A helical minibinder against a Roadblock/LAMTOR2 domain protein

The starting design is a 94-residue minibinder that lays its first and fourth helices against a largely helical face of a Roadblock/LAMTOR2 domain-containing protein from a Euryarchaeota archaeon. All structures and effects on binding here are computed, and none has been tested by experiment.

Target: MASLVDGDVVGASPNLDGLLGAFLGEVPDATGVLVTGESGNPIASKLAAERIQLIAASAMATLAAWAGEVVAANLRLSGMWGVTIEGPTWKVIVAPTPSHAAVVLVTLEKPSDAPRVQRALPGLLRAVDRSLGGRKTQ

Starting design: NFVKKALKNIYFVLSSLFDTIDEEAENEIKKVFKKIYKIVIKKEYESLEDLKEKLEEELEEIIEILKEYYSSEEVEILKETLEAAIDFIVALIQ

Backbone model:
């Protein structure tokens, strides 16, 4: 089952921890990243948040992705990539993985290099799917 | 079916707390969640306003239990999170 341990104890999580660390290194604007499961459970994170905040962020990331999908469907739009929430000095991107087995939330500081995030994020989404075994895509 | 997913979302928020509360509190929260599930899935409401009122009432019961275990700031975060999921369910049923 999903674990809140971020991989410093057991090898079952190090692939995701490594992937998240690599993403943060590749995208200097990114200040945090979170991977949630199908029901909003946190799977892995590199996010400066206390436990209750992490639980809430994970649940809300999943719900935000679902809301975006509903909006797109209601407007008969195809191909939702994700939801972007923008504040005056920050941005949050919420994107489901291709298999919809997980949702990834990224926090960014402004000014941000949108092209760099757009180049790096799809690879992360695919890698998360591969790490989870692709159970929903098979 | 996003309604069932949102109900599952609510339960995962609650169940993530079970290791930090006692067994009696855990059992009471599970009981309240079962009521929430039944209200939504068995359509035990007369209107959307009635649905929202019933879900908010059950949420209040959960929040009162959590106040014994978490700071007021943590409880407010949990309350806002659960309220958002409830509002999403109500919006989906429209």
């Amino acid at each position: 089952m999903a674990s809140l341990v971020d991989g410093d104890v057991v090898g079952a999580s190090p692939n995701l921890d490594g992937l998240l660390g690599a993403f943060l290194g590749e995208v200097p604007d990114a200040t945090g990243v979170l991977v949630t499961g199908e029901s909003g459970n946190p799977i892995a994170s590199k996010l400066a948040a206390e436990r209750i905040q992490l639980i809430a962020a994970s649940a809300m990331a999943t719900l935000a992705a679902w809301a975006g999908e509903v909006v797109a469907a209601n407007l008969r739009l195809s191909g939702m990539w994700g939801v972007t929430i923008e504040g005056p000095t920050w941005k949050v991107i919420v994107a489901p993985t291709p298999s919809h087995a997980a949702v990834v939330l990224v926090t960014l500081e402004k000014p941000s290099d949108a092209p760099r995030v757009q180049r790096a994020l799809p690879g992360l989404l695919r890698a998360v799917d591969r790490s989870l075994g692709g159970r929903k895509t098979q | 079916n996003f309604v069932k997913k949102a109900l599952k979302n609510i339960y995962f928020v609650l169940s993530s707390l079970f290791d930090t509360i006692d067994e009696e509190a855990e059992n009471e929260i599970k009981k309240v969640f079962k009521k929430i599930y039944k209200i939504v899935i068995k359509k035990e409401y007369e209107s959307l306003e009635d649905l929202k009122e019933k879900l908010e009432e059950e949420l209040e019961e959960i929040i009162e239990i959590l106040k014994e275990y978490y700071s007021s700031e943590e409880v407010e975060i949990l309350k806002e999170t659960l309220e958002a999921a409830i509002d999403f369910i109500v919006a989906l049923i429209q």

On binder helix 1, F2, K5 and N9 gather around the target's W66, while F12 rests on the target loop holding S39 and N41. Binder helix 4 runs from the target's I52, past M60, to L63 and V70. Binder S16 hydrogen-bonds to the target's R51, which also forms a salt bridge with binder D19. Each new design is built from and compared with the reference, meaning the best design so far.

The first design changes T to D at position 81 and A to L at position 85, both on helix 4. T81 sits against the target's A56 and M60, and A85 grazes its L63. With these mutations, the binder is predicted to bind far worse. D81 keeps the same neighbors and L85 reaches target M60 and L63, but binder N9 loses its hydrogen bond to target S39. Burying a charge on a nonpolar surface is probably costly, and leucine may add crowding.

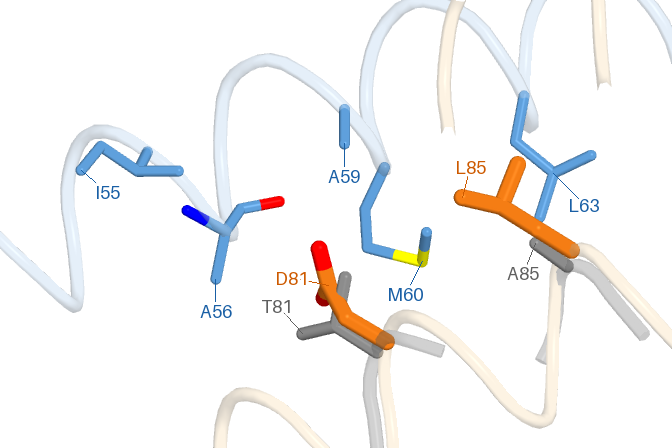
T to D at 81 and A to L at 85 near target A56, M60 and L63, with old side chains gray, new ones orange and target residues blue. The close-ups each come from a single predicted structure, whose polar contacts are dashed; a bond that most other predictions lack is treated as absent in the text.

Next come E to Q at position 74 and F to M at position 88. E74 lies on target I52, near the like-charged E50, and F88 covers target L63, W66 and A67. The pair is expected to weaken binding. Q74 stays on I52, but M88 only brushes L63 and A67, so lost packing may outweigh any relief of repulsion.

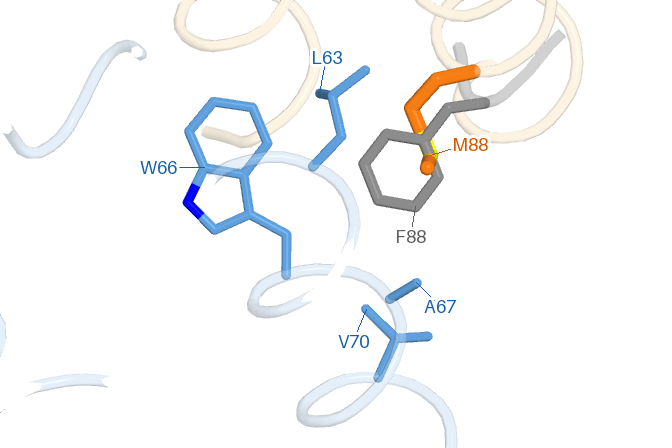
F to M at 88, beside target L63, W66, A67 and V70.

Another design pairs A to V at position 6, which skims target W66, with E to K at position 74, beside target E50 and I52. Its modeled affinity is lower than the reference's. V6 now presses on W66, while K74 keeps I52 without forming a salt bridge to E50. The contacts do not clearly explain the decline.

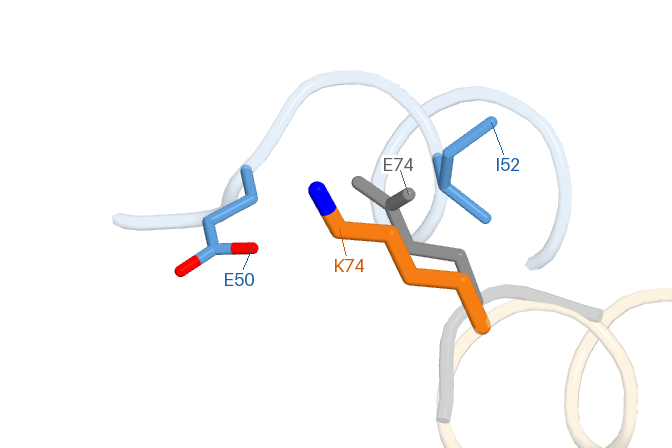
E to K at 74, beside target E50 and I52.

Now consider L to M at position 78 and A to I at position 84, whose original residues touch target I52 and M60, respectively. Given both, the binder is predicted to bind worse. M78 extends to target I55 and A56 and I84 stays on M60, but binder L92 leaves target V70. The longer side chains may disturb how helix 4 sits.

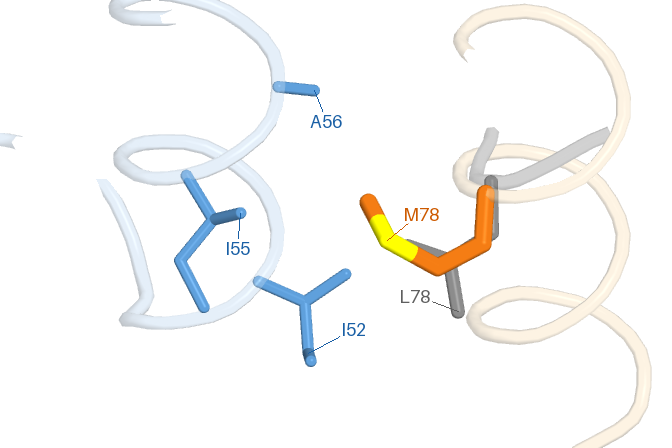
L to M at 78, with target I52, I55 and A56.

L to F at position 78 and A to M at position 85 replace the leucine on target I52 and the alanine at the edge of target L63. These mutations are expected to weaken binding greatly. No reliable bound arrangement emerges, so excess bulk is only a plausible guess at the cause.

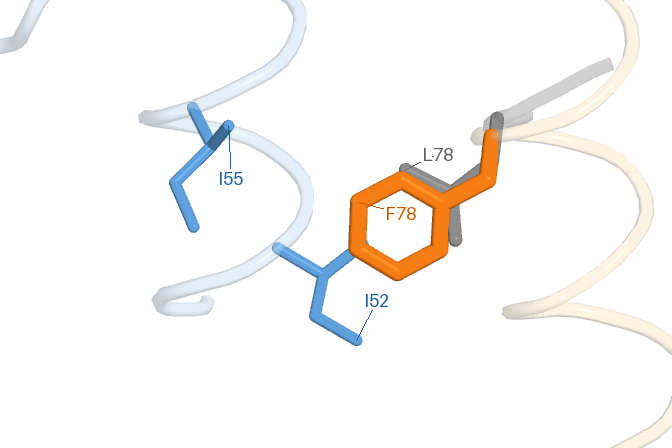
L to F at 78, with target I52 and I55.

The next design has K to Y at position 5, L to V at position 17 and L to Y at position 78. K5 leans on target W66, L17 lightly touches target R51, I52 and I55, and L78 meets I52. Computed affinity is far below the reference's. Y5 adds target E38, V17 loses steady contact, and Y78 keeps I52 while binder Y70 loses it. A ring at 78 may crowd out its neighbor.

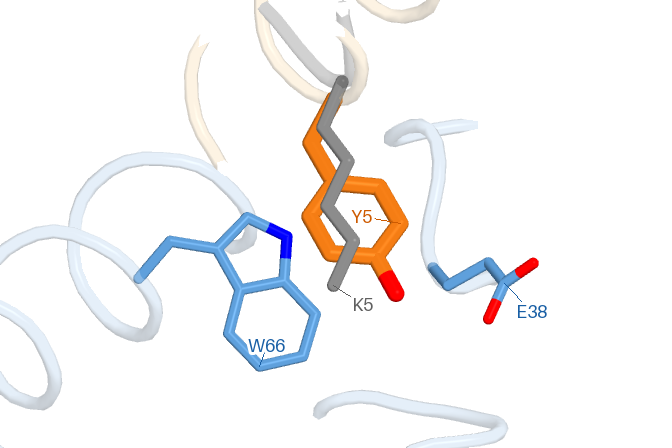
K to Y at 5, with target E38 and W66.

Take S to I at position 16 with T to L at position 81. S16 makes a backbone hydrogen bond with target R51 and touches I55, while T81 faces target A56 and M60. So altered, the binder is predicted to bind much worse. It cannot be placed on the target with confidence, perhaps because one or both sites have room only for a small residue.

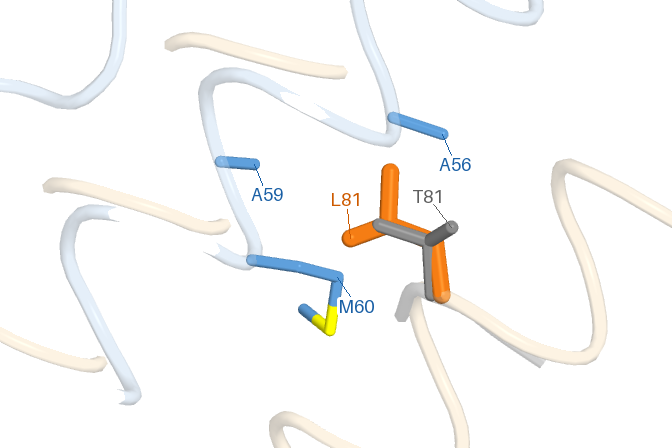
T to L at 81, with target A56, A59 and M60.

On helix 1, a design combines K to E at position 4, K to N at position 8 and N to V at position 9. K4 has no lasting contact, K8 touches target S39, and N9 hydrogen-bonds to the backbone of target S39 and A59 while resting on A59 and W66. The set is expected to improve binding, and it becomes the reference. V9 keeps the packing without the hydrogen bonds, N8 hardly reaches S39, and binder F12 gains target G40, P42 and I55. Valine plausibly suits these nonpolar surroundings better than an amide, though no mutation is tested alone.

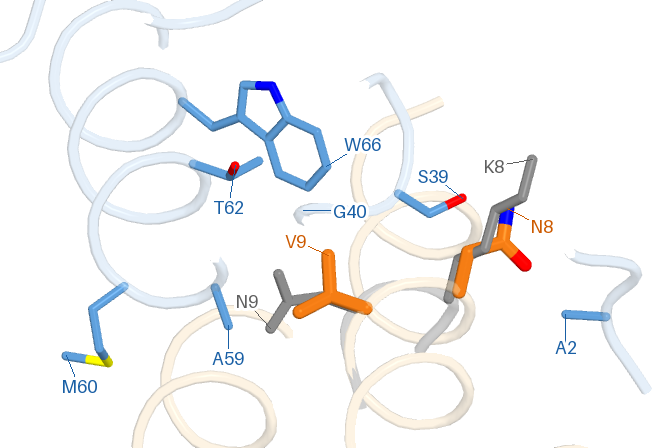
N to V at 9 and K to N at 8, near target S39, A59 and W66.

To this reference are added L to A at position 17, E to M at position 74 and F to Y at position 88. L17 grazes target R51 and I52, E74 lies on I52, and F88 here covers target W66, A67 and V70. Modeled affinity is far lower. With no dependable structure of the complex, the cause cannot be assigned.

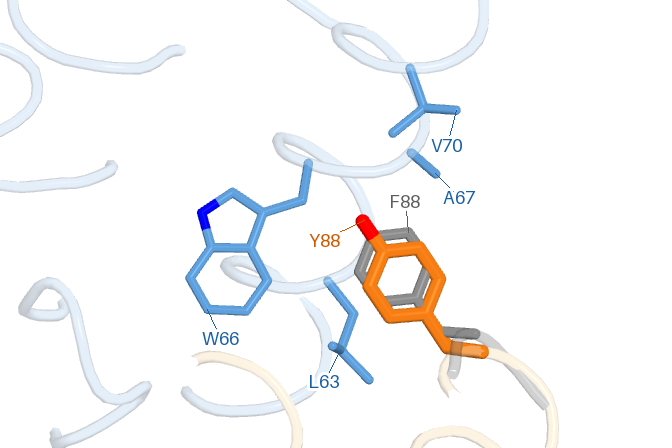
F to Y at 88, with target L63, W66, A67 and V70.

The following design makes T to E at position 20, E to K at position 57 and L to I at position 78. T20, in a loop, just reaches target R51, E57 on helix 3 makes no steady contact, and L78 touches target I52. With these, the binder is predicted to bind about as well as before, and the reference stays. E20 forms a salt bridge with R51 and I78 retains I52. Isoleucine seems tolerated, and another partner for R51 may add little when binder D19 already serves.

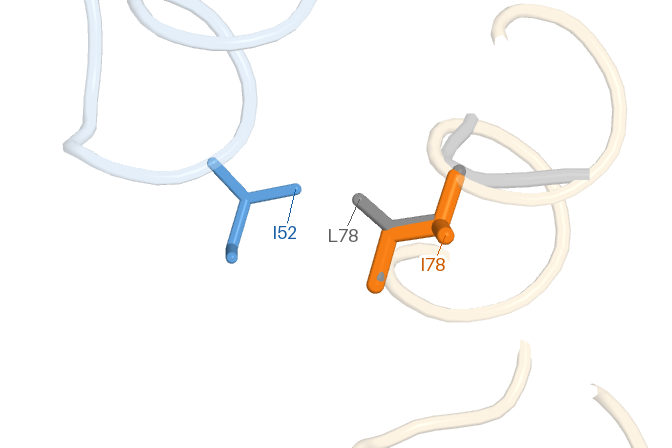
L to I at 78, against target I52.

F to H at position 2 comes with N to D at position 8 and Y to L at position 37. F2 spans target W66, E69 and V70, N8 brushes target S39, and Y37 on helix 2 lies outside the interface. The combination is expected to weaken binding. H2 retains only W66, and D8 remains marginal. Histidine may be too polar here, though the new charge at 8 could also matter.

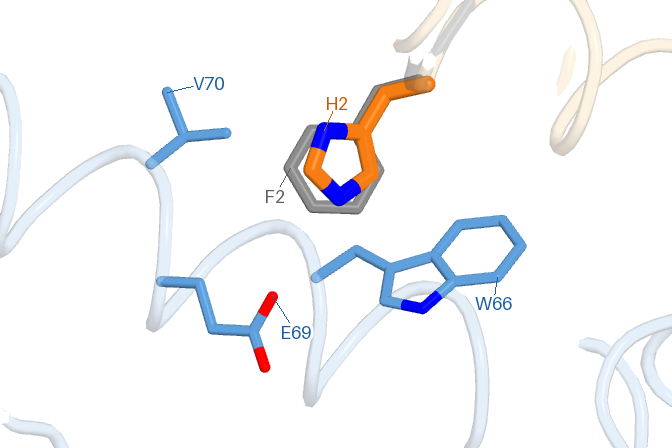
F to H at 2, with target W66, E69 and V70.

F to L at position 2 replaces that same ring, together with A to V at position 6, at the fringe of target W66. Predicted affinity is higher, and this design becomes the reference. L2 touches only W66, while V6 settles against both L63 and W66 of the target. Aliphatic packing around the tryptophan probably helps. Since V6 also appears in the unfavorable pairing with K74, its value may depend on its neighbors, or the lysine may have masked it.

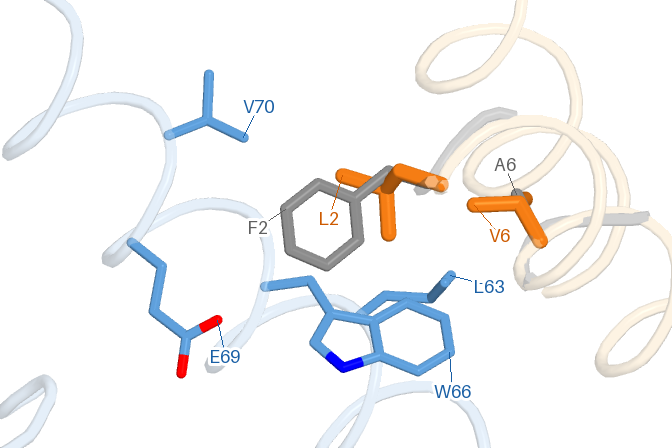
F to L at 2 and A to V at 6, with target L63, W66, E69 and V70.

Next are K to F at position 5, which rests on target W66, and F to W at position 88, which covers target L63, W66 and A67. Given these rings, the binder is predicted to bind far worse. F5 adds target T62 and W88 keeps the old partners, but binder V6 loses L63 and binder V9 loses W66. The added bulk may push the valines off their patch.

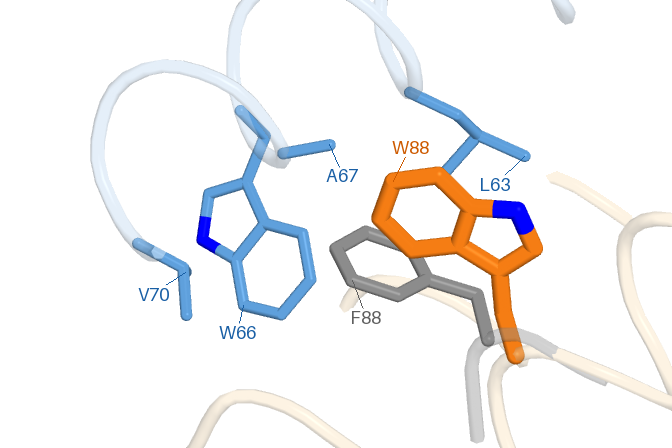
F to W at 88, with target L63, W66, A67 and V70.

Another design has Y to W at position 70, A to L at position 85 and F to Y at position 88. Loop residue Y70 touches target I52, A85 skims target L63, and F88 holds its usual patch. The mutations are expected to weaken binding sharply. W70 keeps I52 and L85 gains target M60 and L63, but Y88 loses target W66 and binder V6 loses L63. Crowding at 85 or a poorly accommodated hydroxyl at 88 could be responsible.

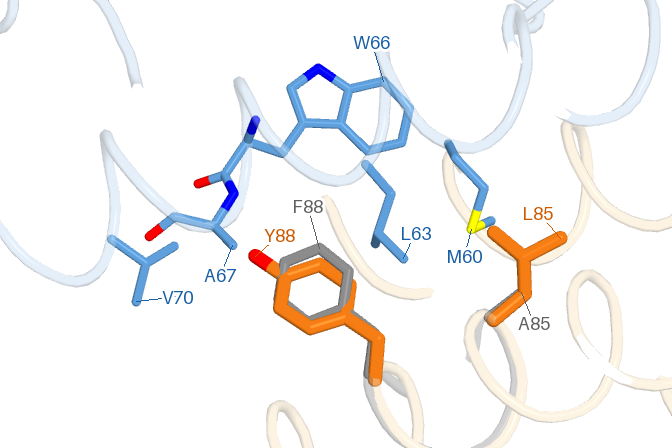
F to Y at 88 and A to L at 85, near target M60, L63, W66 and A67.

F to M at position 88 now accompanies L to F at position 92, replacing the ring on target L63, W66 and A67 and a leucine that scarcely reaches target V70. Computed affinity is lower than the reference's. F92 makes firm contact with V70, but M88 holds only L63. The gain at the edge apparently fails to repay the thinner packing at 88.

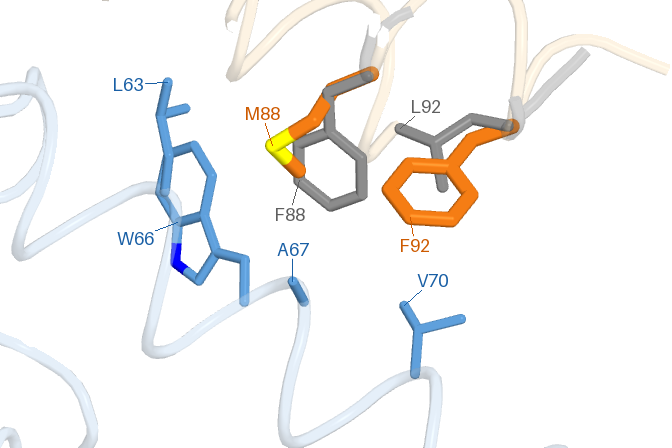
F to M at 88 and L to F at 92, with target L63, W66, A67 and V70.

The same two residues, over target L63 through V70, change by F to L at position 88 and L to I at position 92, alongside V to Y at position 32, outside the interface on helix 2. This binder is predicted to bind about equally well, so the reference is kept. L88 holds target L63 and A67, I92 only grazes V70, and binder A85 closes onto L63. Contact between position 88 and target W66 thus seems dispensable in this setting.

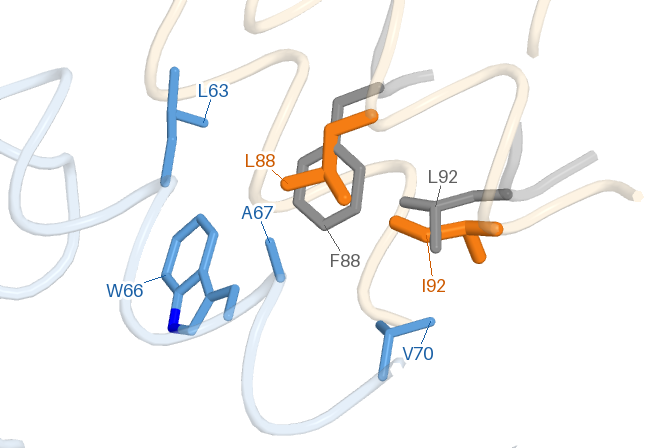
F to L at 88 and L to I at 92, with target L63, W66, A67 and V70.

L to D at position 2 and N to D at position 8 alter the leucine on target W66 and the asparagine near target S39. They are expected to weaken binding greatly. D2 nearly loses W66, and D8 still only brushes S39. Both designs carrying D8 also put a polar residue at 2, so the effects are not separable, but a carboxylate is probably a poor cover for tryptophan.

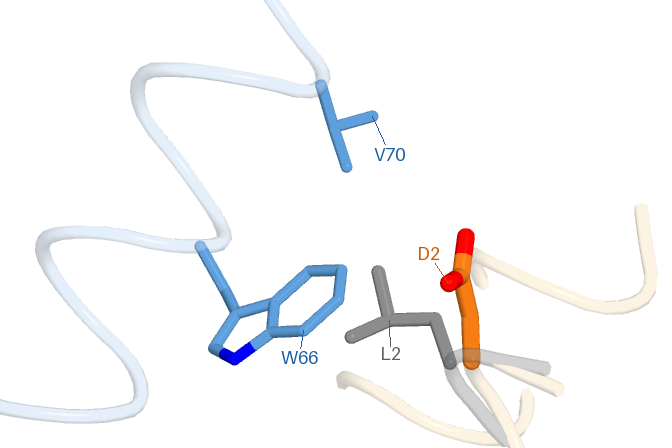
L to D at 2, with target W66 and V70.

On helix 4, a design combines L to F at position 78, A to V at position 85 and F to L at position 88. The old residues meet target I52, the edge of L63, and the patch of L63, W66 and A67, respectively. Modeled affinity is far lower, and no trustworthy placement is found. Because L88 is tolerated earlier, suspicion falls on the extra bulk at 78 or 85.

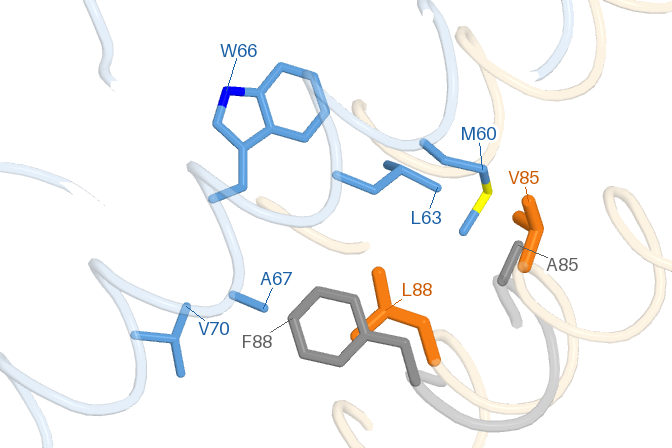
F to L at 88 and A to V at 85, near target M60, L63, W66 and A67.

The best design overall carries F to L at position 2, K to E at position 4, A to V at position 6, K to N at position 8 and N to V at position 9. It is predicted to bind far better than the start, with a confidently modeled interface.

Final design: NLVEKVLNVIYFVLSSLFDTIDEEAENEIKKVFKKIYKIVIKKEYESLEDLKEKLEEELEEIIEILKEYYSSEEVEILKETLEAAIDFIVALIQ

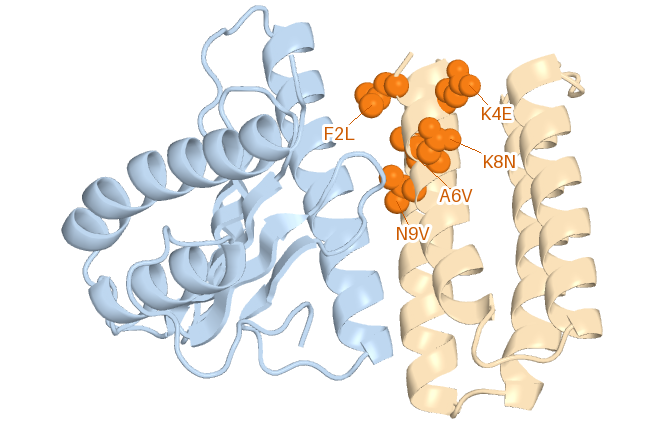
The whole final complex, with the target pale blue, the binder pale orange and side chains that differ from the start as orange spheres.

The predictions favor a binder that covers the target's A59, L63 and W66 with modest aliphatic side chains from helix 1: leucine at 2 and valines at 6 and 9. Farther along, binder F12 covers the target loop from G40 to P42, V13 and S16 meet target I55, and S16 and D19 engage target R51. Designs with a polar residue at 2 or a ring at 5 fare poorly.

On helix 4, the predictions favor keeping the original fit. Target I52 is surrounded by binder Y70, E74, I77 and a leucine or isoleucine at 78, and no design replacing E74 gains, despite the nearby like charge. Small residues at 81, 84 and 85 suit the surface around target M60, and position 88 calls for phenylalanine, or possibly leucine, against target L63 and A67. Because the mutations come in groups, these preferences are inferences, but they argue against rings at 78, charge at 81, added bulk at 81, 84 or 85, and methionine, tyrosine or tryptophan at 88.